The target is the PpiC domain of the chaperone SurA from Bordetella avium.

Target sequence: PVMLALGQILVRVPEGASPDTVASLRKKAEDILARLKRGDDFASVAAASSDGPEALEGGVMGVRPIDGWPDLFVKAVSNVPAGQVSGIIQSGNGFHILKVLQ

Starting minibinder sequence: TSLPTQSPLSAEAAILLFEKNAKPAEVARLKRVVERLGPERMNAYYGPSDAHAKSPKPYVLEIFVWDPDEDDFYFFSVDFSKEDLEAVQ

Folding the sequences together gives this model.
């Protein structure tokens, strides 16, 4: 099976957040993405800024077969080369930026 | 450098692990999401955490629940113990 290795930076959105709060958290995710696109180190940004469980792992989630990732993740990275990052993916509880690790 | 390979879990096992280890508000949210979307829409994987390798909860569970009608998903995570892993396998 095809294996995909991903990292993540998560900006968590609390349940019931107001539209203004959601907009502020989207802006935070946009600022993080801009830093990554300018060349800031993904692992360092994850450790400093990610709400995800893998923050102290430099954002590394791990390796799964393709069907072990949400379809939206696979779509978001379908044209992303190894070493580079996706755009922002919104979920019901956060904003996600992915890195293709291999 | 090696990247960790993650292991799948059934929806039933993942919910039990999450119930035991996550904050009550997060458990309630997961259950509402699963009731609405169905457990068949859950992808659950776990793997070891190097940062927490020496803690009593050295594994990380990651749960995605997919909402195709809204083109959306929910993400939940929790640390858990080896004892809890053995209890659901």
């Amino acid at each position: 099976p095809v294996m995909l290795a991903l990292g993540q930076i998560l900006v968590r959105v609390p349940e019931g957040a107001s539209p203004d709060t959601v907009a502020s958290l989207r802006k935070k995710a946009e600022d993080i993405l801009a830093r990554l696109k300018r060349g800031d180190d993904f692992a360092s940004v994850a450790a400093a800024s990610s709400d995800g469980p893998e923050a102290l792992e430099g954002g590394v989630m791990g390796v799964r077969p393709i069907d072990g990732w949400p379809d939206l993740f696979v779509k978001a990275v379908s044209n992303v080369p190894a070493g580079q990052v996706s755009g922002i993916i919104q979920s019901g509880n956060g904003f996600h930026i992915l890195k293709v690790l291999q | 450098t090696s990247l960790p390979t993650q292991s799948p879990l059934s929806a039933e096992a993942a919910i039990l692990l999450f119930e035991k280890n996550a904050k009550p508000a997060e458990v309630a949210r997961l259950k509402r999401v699963v009731e609405r979307l169905g457990p068949e829409r859950m992808n659950a994987y776990y793997g070891p955490s190097d940062a927490h390798a020496k803690s009593p909860k050295p594994y990380v569970l990651e749960i995605f629940v997919w909402d195709p009608d809204e083109d959306d998903f929910y993400f939940f995570s929790v640390d858990f113990s080896k004892e809890d892993l053995e209890a659901v396998q």

Every structure and binding outcome here comes from computation, with no experimental measurement behind it.

Compared with the starting design, does the binder change W66→E improve predicted binding? Yes, by a wide margin. The tryptophan, on the binder's second strand, has no stable contact with the target. Glutamate rests against target P70 and hydrogen-bonds to the backbone of target D71, despite that residue's matching charge. The gain may come from these contacts or simply from shedding an awkward, bulky ring. This mutant becomes the incumbent, the best design so far and the base for further changes.

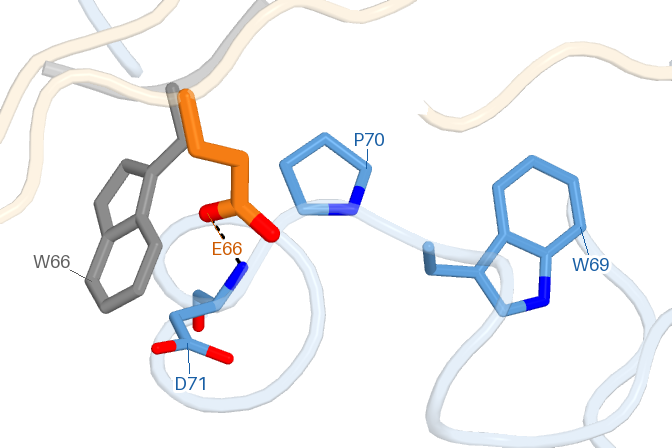
W66→E, with the old side chain in gray, the new one in orange, and target W69, P70 and D71 in blue. Each close-up shows one of several predicted models, with close polar atoms joined by dashes; the text counts only contacts that most of the models share.

Do Q6→T, E62→Y and S77→V push predicted affinity up or down? Sharply down. In the binder's opening loop, Q6 reaches target M61 through R64, whereas threonine only bonds to the V63 backbone. On the second strand, Y62 gains contacts but gives up a salt bridge to target R64, while V77 touches target P53 as serine did. A looser hold around R64 is a plausible cause, though no change is tested alone.

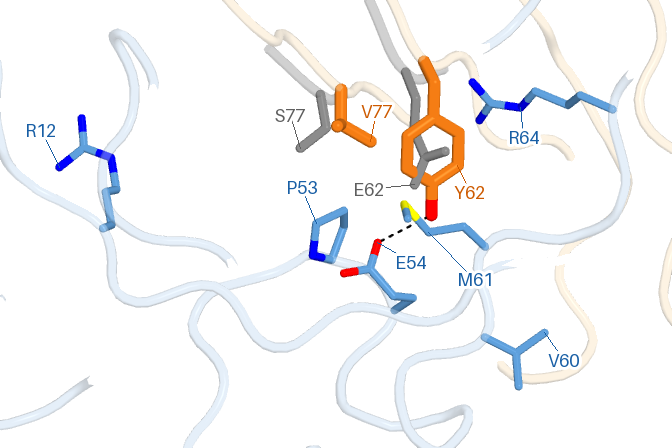
E62→Y and S77→V beside target P53, E54, M61 and R64.

In which direction do Y45→L and F75→M shift affinity? Neither, by the prediction, so the incumbent stays. On the first strand, leucine keeps tyrosine's contacts with target R64 and G68 but misses P65. On the third, methionine leaves target L10, P53 and H96 for M61, P70 and F73. One set of largely hydrophobic contacts may be standing in for another.

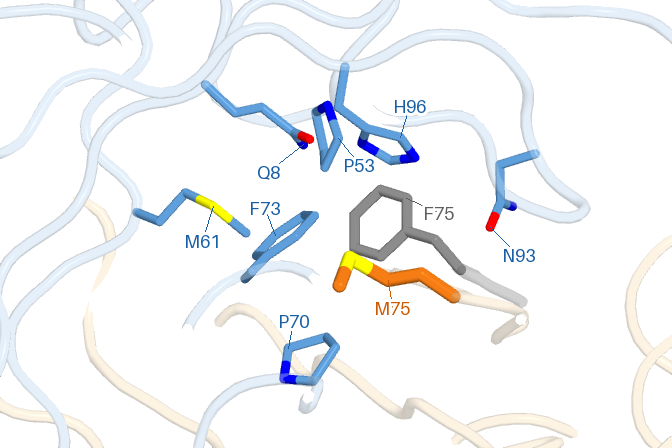
F75→M among target P53, M61, P70, F73 and H96.

How should the mutant with D50→Y and D71→Y rank against the incumbent? Below it in predicted binding. Binder loop residue 50 keeps its backbone hydrogen bond to target E57 and now leans on that residue too, while binder position 71 stays at the fringe. These local contacts don't explain the decline, although binder P4, E62 and F64 each lose some packing elsewhere.

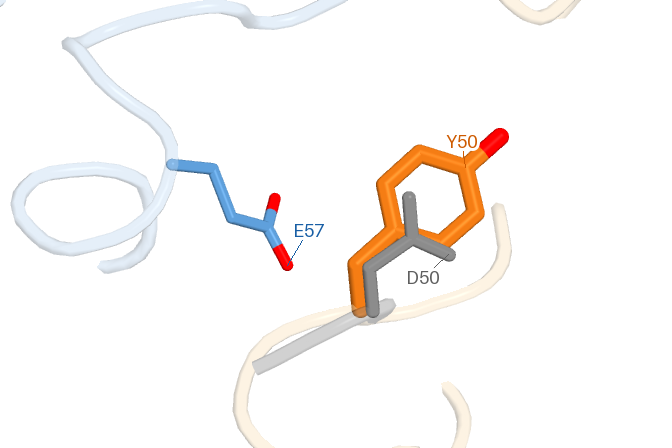
D50→Y next to target E57.

Where does the mutant with Q6→D, E66→D and D71→G stand relative to the incumbent? Behind it in computed binding. Binder D6 forms a salt bridge with target R64 but loses glutamine's contact with G62 and its hydrogen bond to the M61 backbone. Binder D66 keeps glutamate's contacts, and G71 only grazes the target. The shorter reach at position 6 is a reasonable suspect, but the changes can't be separated here.

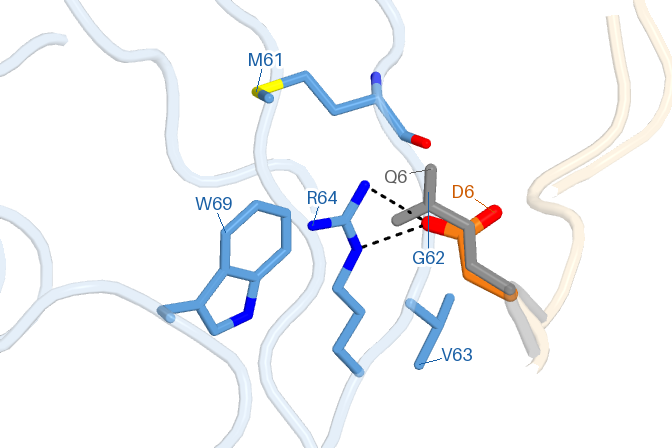
Q6→D alongside target M61, G62, V63 and R64.

Is the mutant with E62→V and F75→T an improvement? No, its predicted binding is on par. Valine gives up the salt bridge to target R64, but also removes a negative charge near target E54. Threonine trades the ring's contacts with target L10, P53 and H96 for an extra hydrogen bond to N93. The gains and losses may roughly cancel.

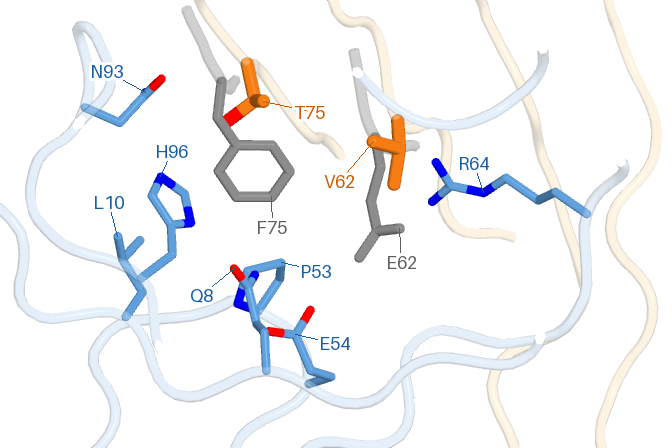
F75→T and E62→V with target L10, P53, E54, R64 and N93.

Compared with the incumbent, does F73→Y improve binding? No, predicted binding declines steeply. Binder F73, on the third strand, nestles among target P70, L72, F73, I89, S91 and H96. Tyrosine adds a hydrogen bond to H96 but loses I89, and binder F64 loses contact with target M61 and W69. This largely hydrophobic pocket seems to accommodate the hydroxyl poorly, and a new hydrogen bond need not repay the cost of burying a polar group.

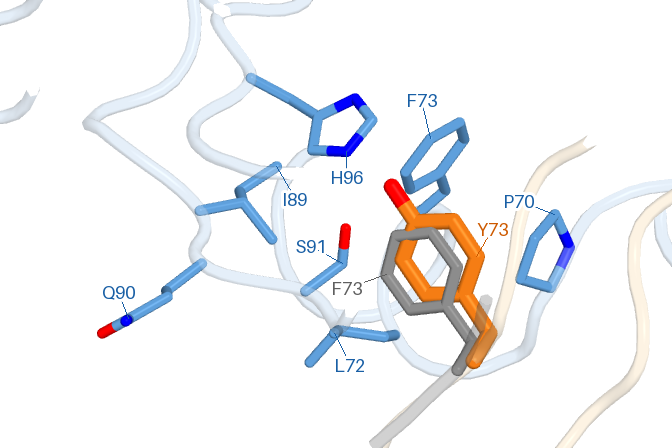
F73→Y surrounded by target P70, L72, F73, I89, S91 and H96.

Do T5→V and N43→K move predicted affinity up or down? Up, and both are carried forward in a new incumbent. On the first strand, N43 only brushes target D67 and G68. The longer lysine lies against both, hydrogen-bonds to the backbones of target D67 and W69, and forms a salt bridge with target D71. In the opening loop, valine firms up a faint contact with target V63. A positive charge suits the acidic loop and a hydrocarbon suits V63, so either change could contribute.

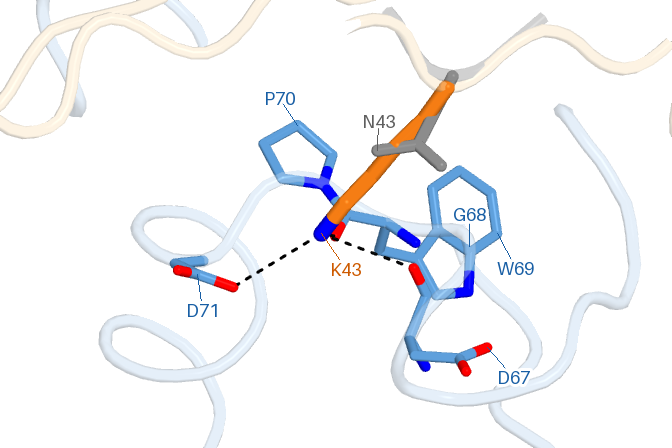
N43→K beside target D67, G68, W69 and D71.

Which way does D50→S shift affinity? Neither way; it is predicted to stay about the same, and the change is not kept. Binder residue 50 bonds to target E57 through its backbone, which serine can do as well as aspartate.

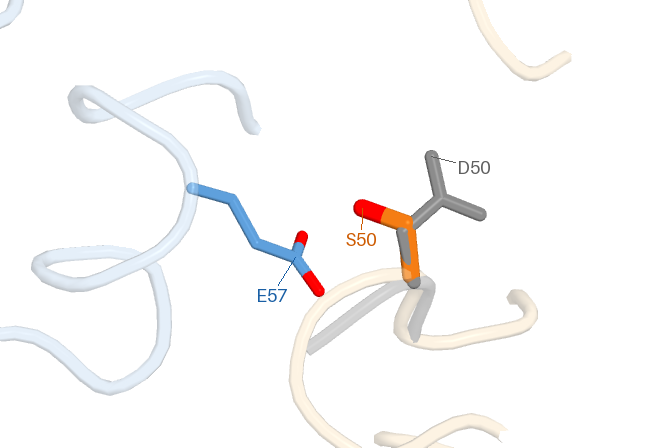
D50→S next to target E57.

How should the mutant with S49→N, F64→L and D71→L rank? Level with the incumbent in modelled binding. Asparagine loses the binder loop's hydrogen bond from position 49 to target E57. On the second strand, L64 keeps target W69 and P70 but lets go of M61 and F73, while binder L71 remains peripheral. Binder F75 now reaches target P70 and F73, perhaps making up for the smaller side chain at 64.

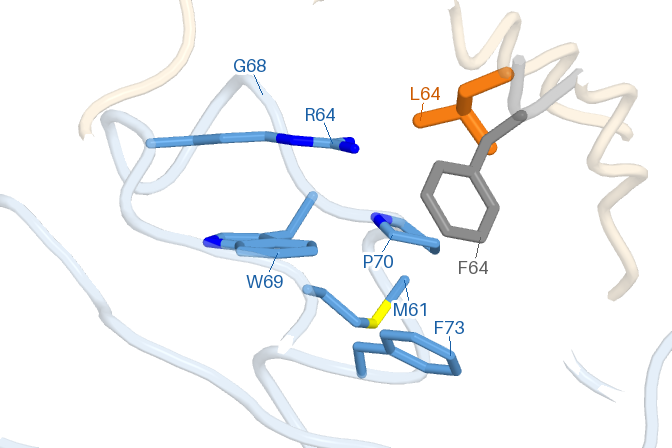
F64→L among target M61, W69, P70 and F73.

Where do E62→D, D72→T and F75→M leave the binder relative to the incumbent? Level in predicted binding. Each replacement preserves a polar contact: D62 the salt bridge to target R64, T72 the hydrogen bond to the target G92 backbone, and M75 the backbone bond to target N93. Methionine also keeps target P53 while losing L10. With so much conserved, a tie makes sense.

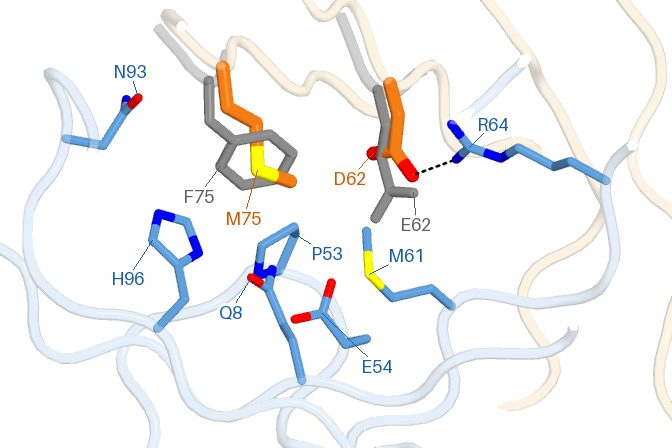
F75→M and E62→D with target P53, E54, R64 and N93.

Is the mutant with R29→E and E66→D an improvement? No, it is computed to bind about equally well. On the second helix, R29 has a salt bridge to target E15 and a hydrogen bond to the target G92 backbone. Glutamate loses both and puts like charges together, while D66 keeps the existing contacts. A salt bridge that appears between binder E26 and target R12 may compensate.

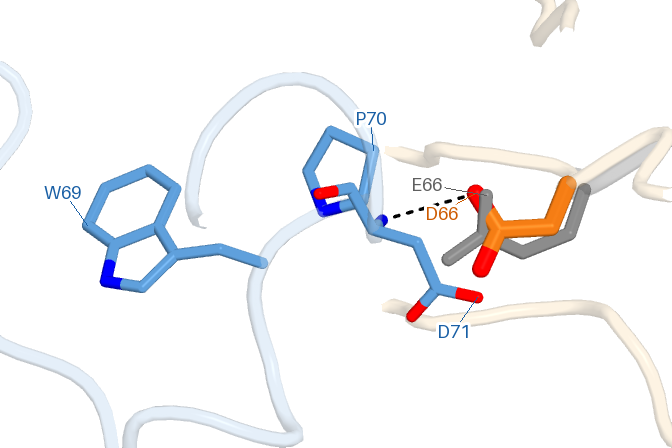
E66→D beside target W69, P70 and D71.

Does E66→D by itself improve binding over the incumbent? No, predicted binding is on a par. Aspartate still touches target P70 and bonds to the backbone of target D71, with the same nearby like charge. Glutamate's extra length apparently matters little here.

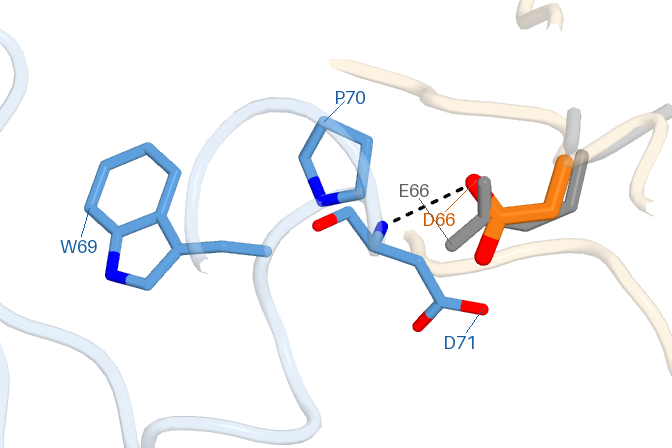
E66→D with target residues W69 through D71.

Do T1→G, D50→S and V60→L push predicted affinity up or down? Slightly up, and all three pass into the new incumbent. On the second strand, leucine settles against target P53, which valine hardly reaches. S50 adds a side-chain hydrogen bond to target E57, and residue 1 has no lasting contact before or after. Since D50→S alone was neutral, the longer hydrophobic side chain at 60 is an appealing explanation, though it is not isolated.

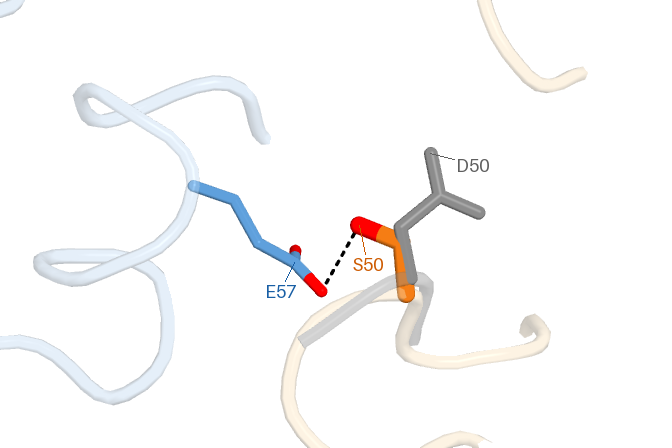
D50→S shown with target E57.

In which direction do Q6→H and Y45→E shift affinity? Slightly downward, by the prediction. Histidine preserves glutamine's contacts and adds packing with target M61. E45 gains a salt bridge to target R64 but loses the ring's contacts with P65 and G68. Binder V5 and F64 lose contacts as well, so the new charge pair may not cover the lost packing.

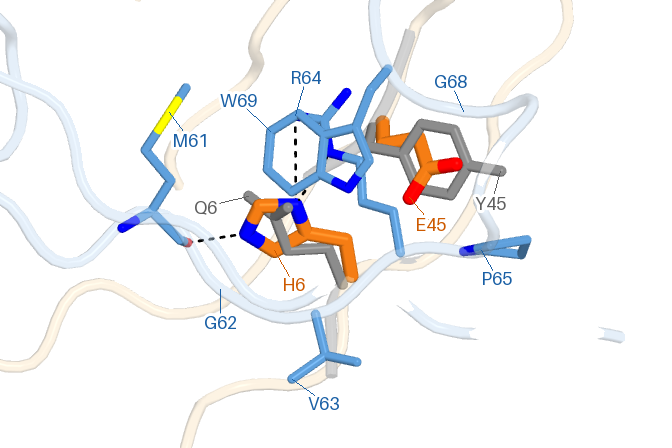
Q6→H and Y45→E near target M61, R64, P65 and G68.

How should the F73→L mutant rank against the incumbent? Level with it in predicted binding. Leucine keeps target P70 and F73 and the backbone bond to G92, while losing L72, S91 and H96. Set beside the tyrosine result, this suggests that the pocket tolerates a smaller hydrophobic group much better than an added hydroxyl.

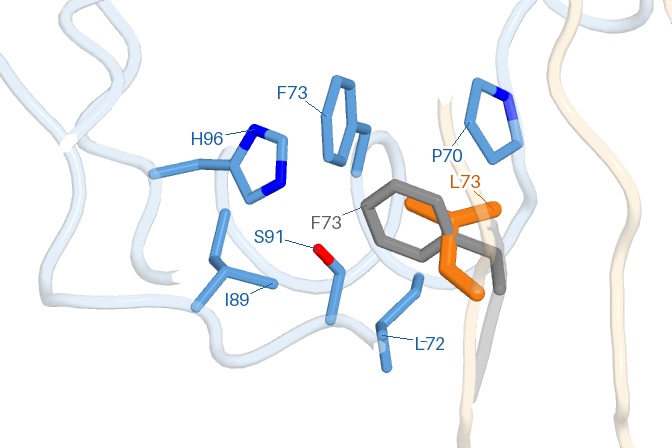
F73→L among target P70, L72, F73, S91 and H96.

Where does the mutant with Q6→E, S49→H and E66→S stand? Level with the incumbent in computed binding. E6 loses the bond to the target M61 backbone but keeps G62 and forms a salt bridge with R64. H49 still bonds to target E57 and adds the P53 backbone. S66 merely skims target P70 and loses the bond to D71. Unless the other changes compensate, this suggests that W66→E helped mainly by removing tryptophan.

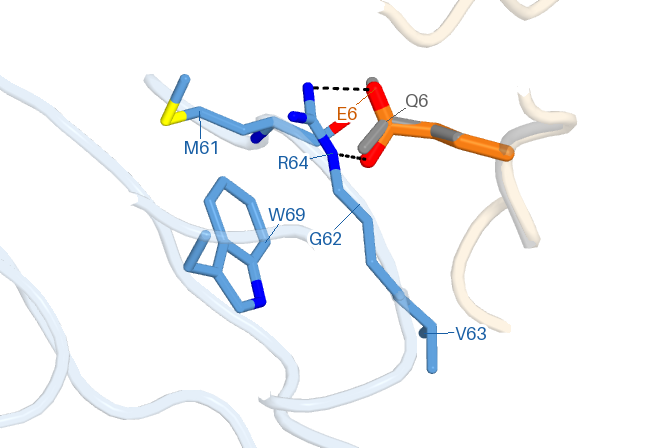
Q6→E alongside target M61, G62, V63 and R64.

The best design overall carries T1→G, T5→V, N43→K, D50→S, V60→L and W66→E. It is predicted to bind far better than the start, and its interface is modelled with confidence.

Final sequence: GSLPVQSPLSAEAAILLFEKNAKPAEVARLKRVVERLGPERMKAYYGPSSAHAKSPKPYLLEIFVEDPDEDDFYFFSVDFSKEDLEAVQ

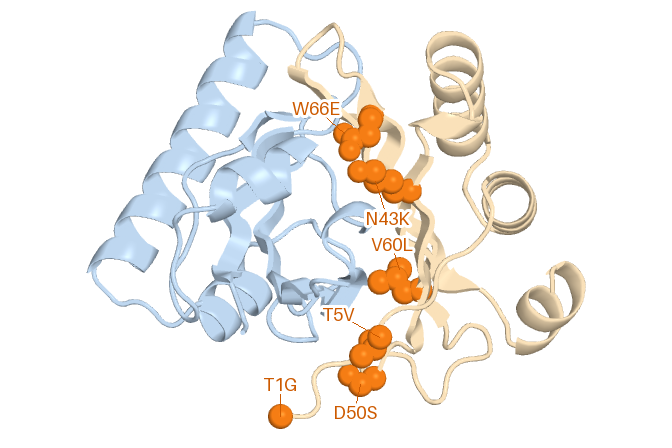
The whole final complex, with the target in pale blue, the binder in pale orange, and side chains that differ from the start as orange spheres.

So what does this target want from a binder? The predictions favor a hydrophobic center, with binder F64 and F73 covering the patch around target P70 and F73. Leucine is tolerated at binder position 73, and at 64 alongside other changes. Nearby, binder L60 and F75 meet target P53, although mutants with methionine or threonine at 75 hold their ground. At binder position 66, a modest polar side chain is favored, with glutamate and aspartate about equal.

Around that center, the favored binder runs its opening loop along target M61 to R64, with backbone hydrogen bonds from P4 and Q6. Glutamine suits position 6, and glutamate appears acceptable, while threonine, aspartate and histidine occur only in combined mutants that fall behind. The predictions also favor the pairing of a hydrophobic V5 against target V63 with a positive K43 at the acidic loop holding target D67 and D71. Binder Y45 covers target R64, P65 and G68, and the binder loop at 49 to 51 supplies hydrogen bonds to target E57.

The clearest things to avoid are tryptophan at binder position 66 and tyrosine at 73. Tyrosines at 50, 62 and 71 are also suspect, though none is tested alone. The salt bridges from binder R29 and E62 look negotiable, and the predictions give little reason to chase an extra polar contact at the expense of the hydrophobic fit.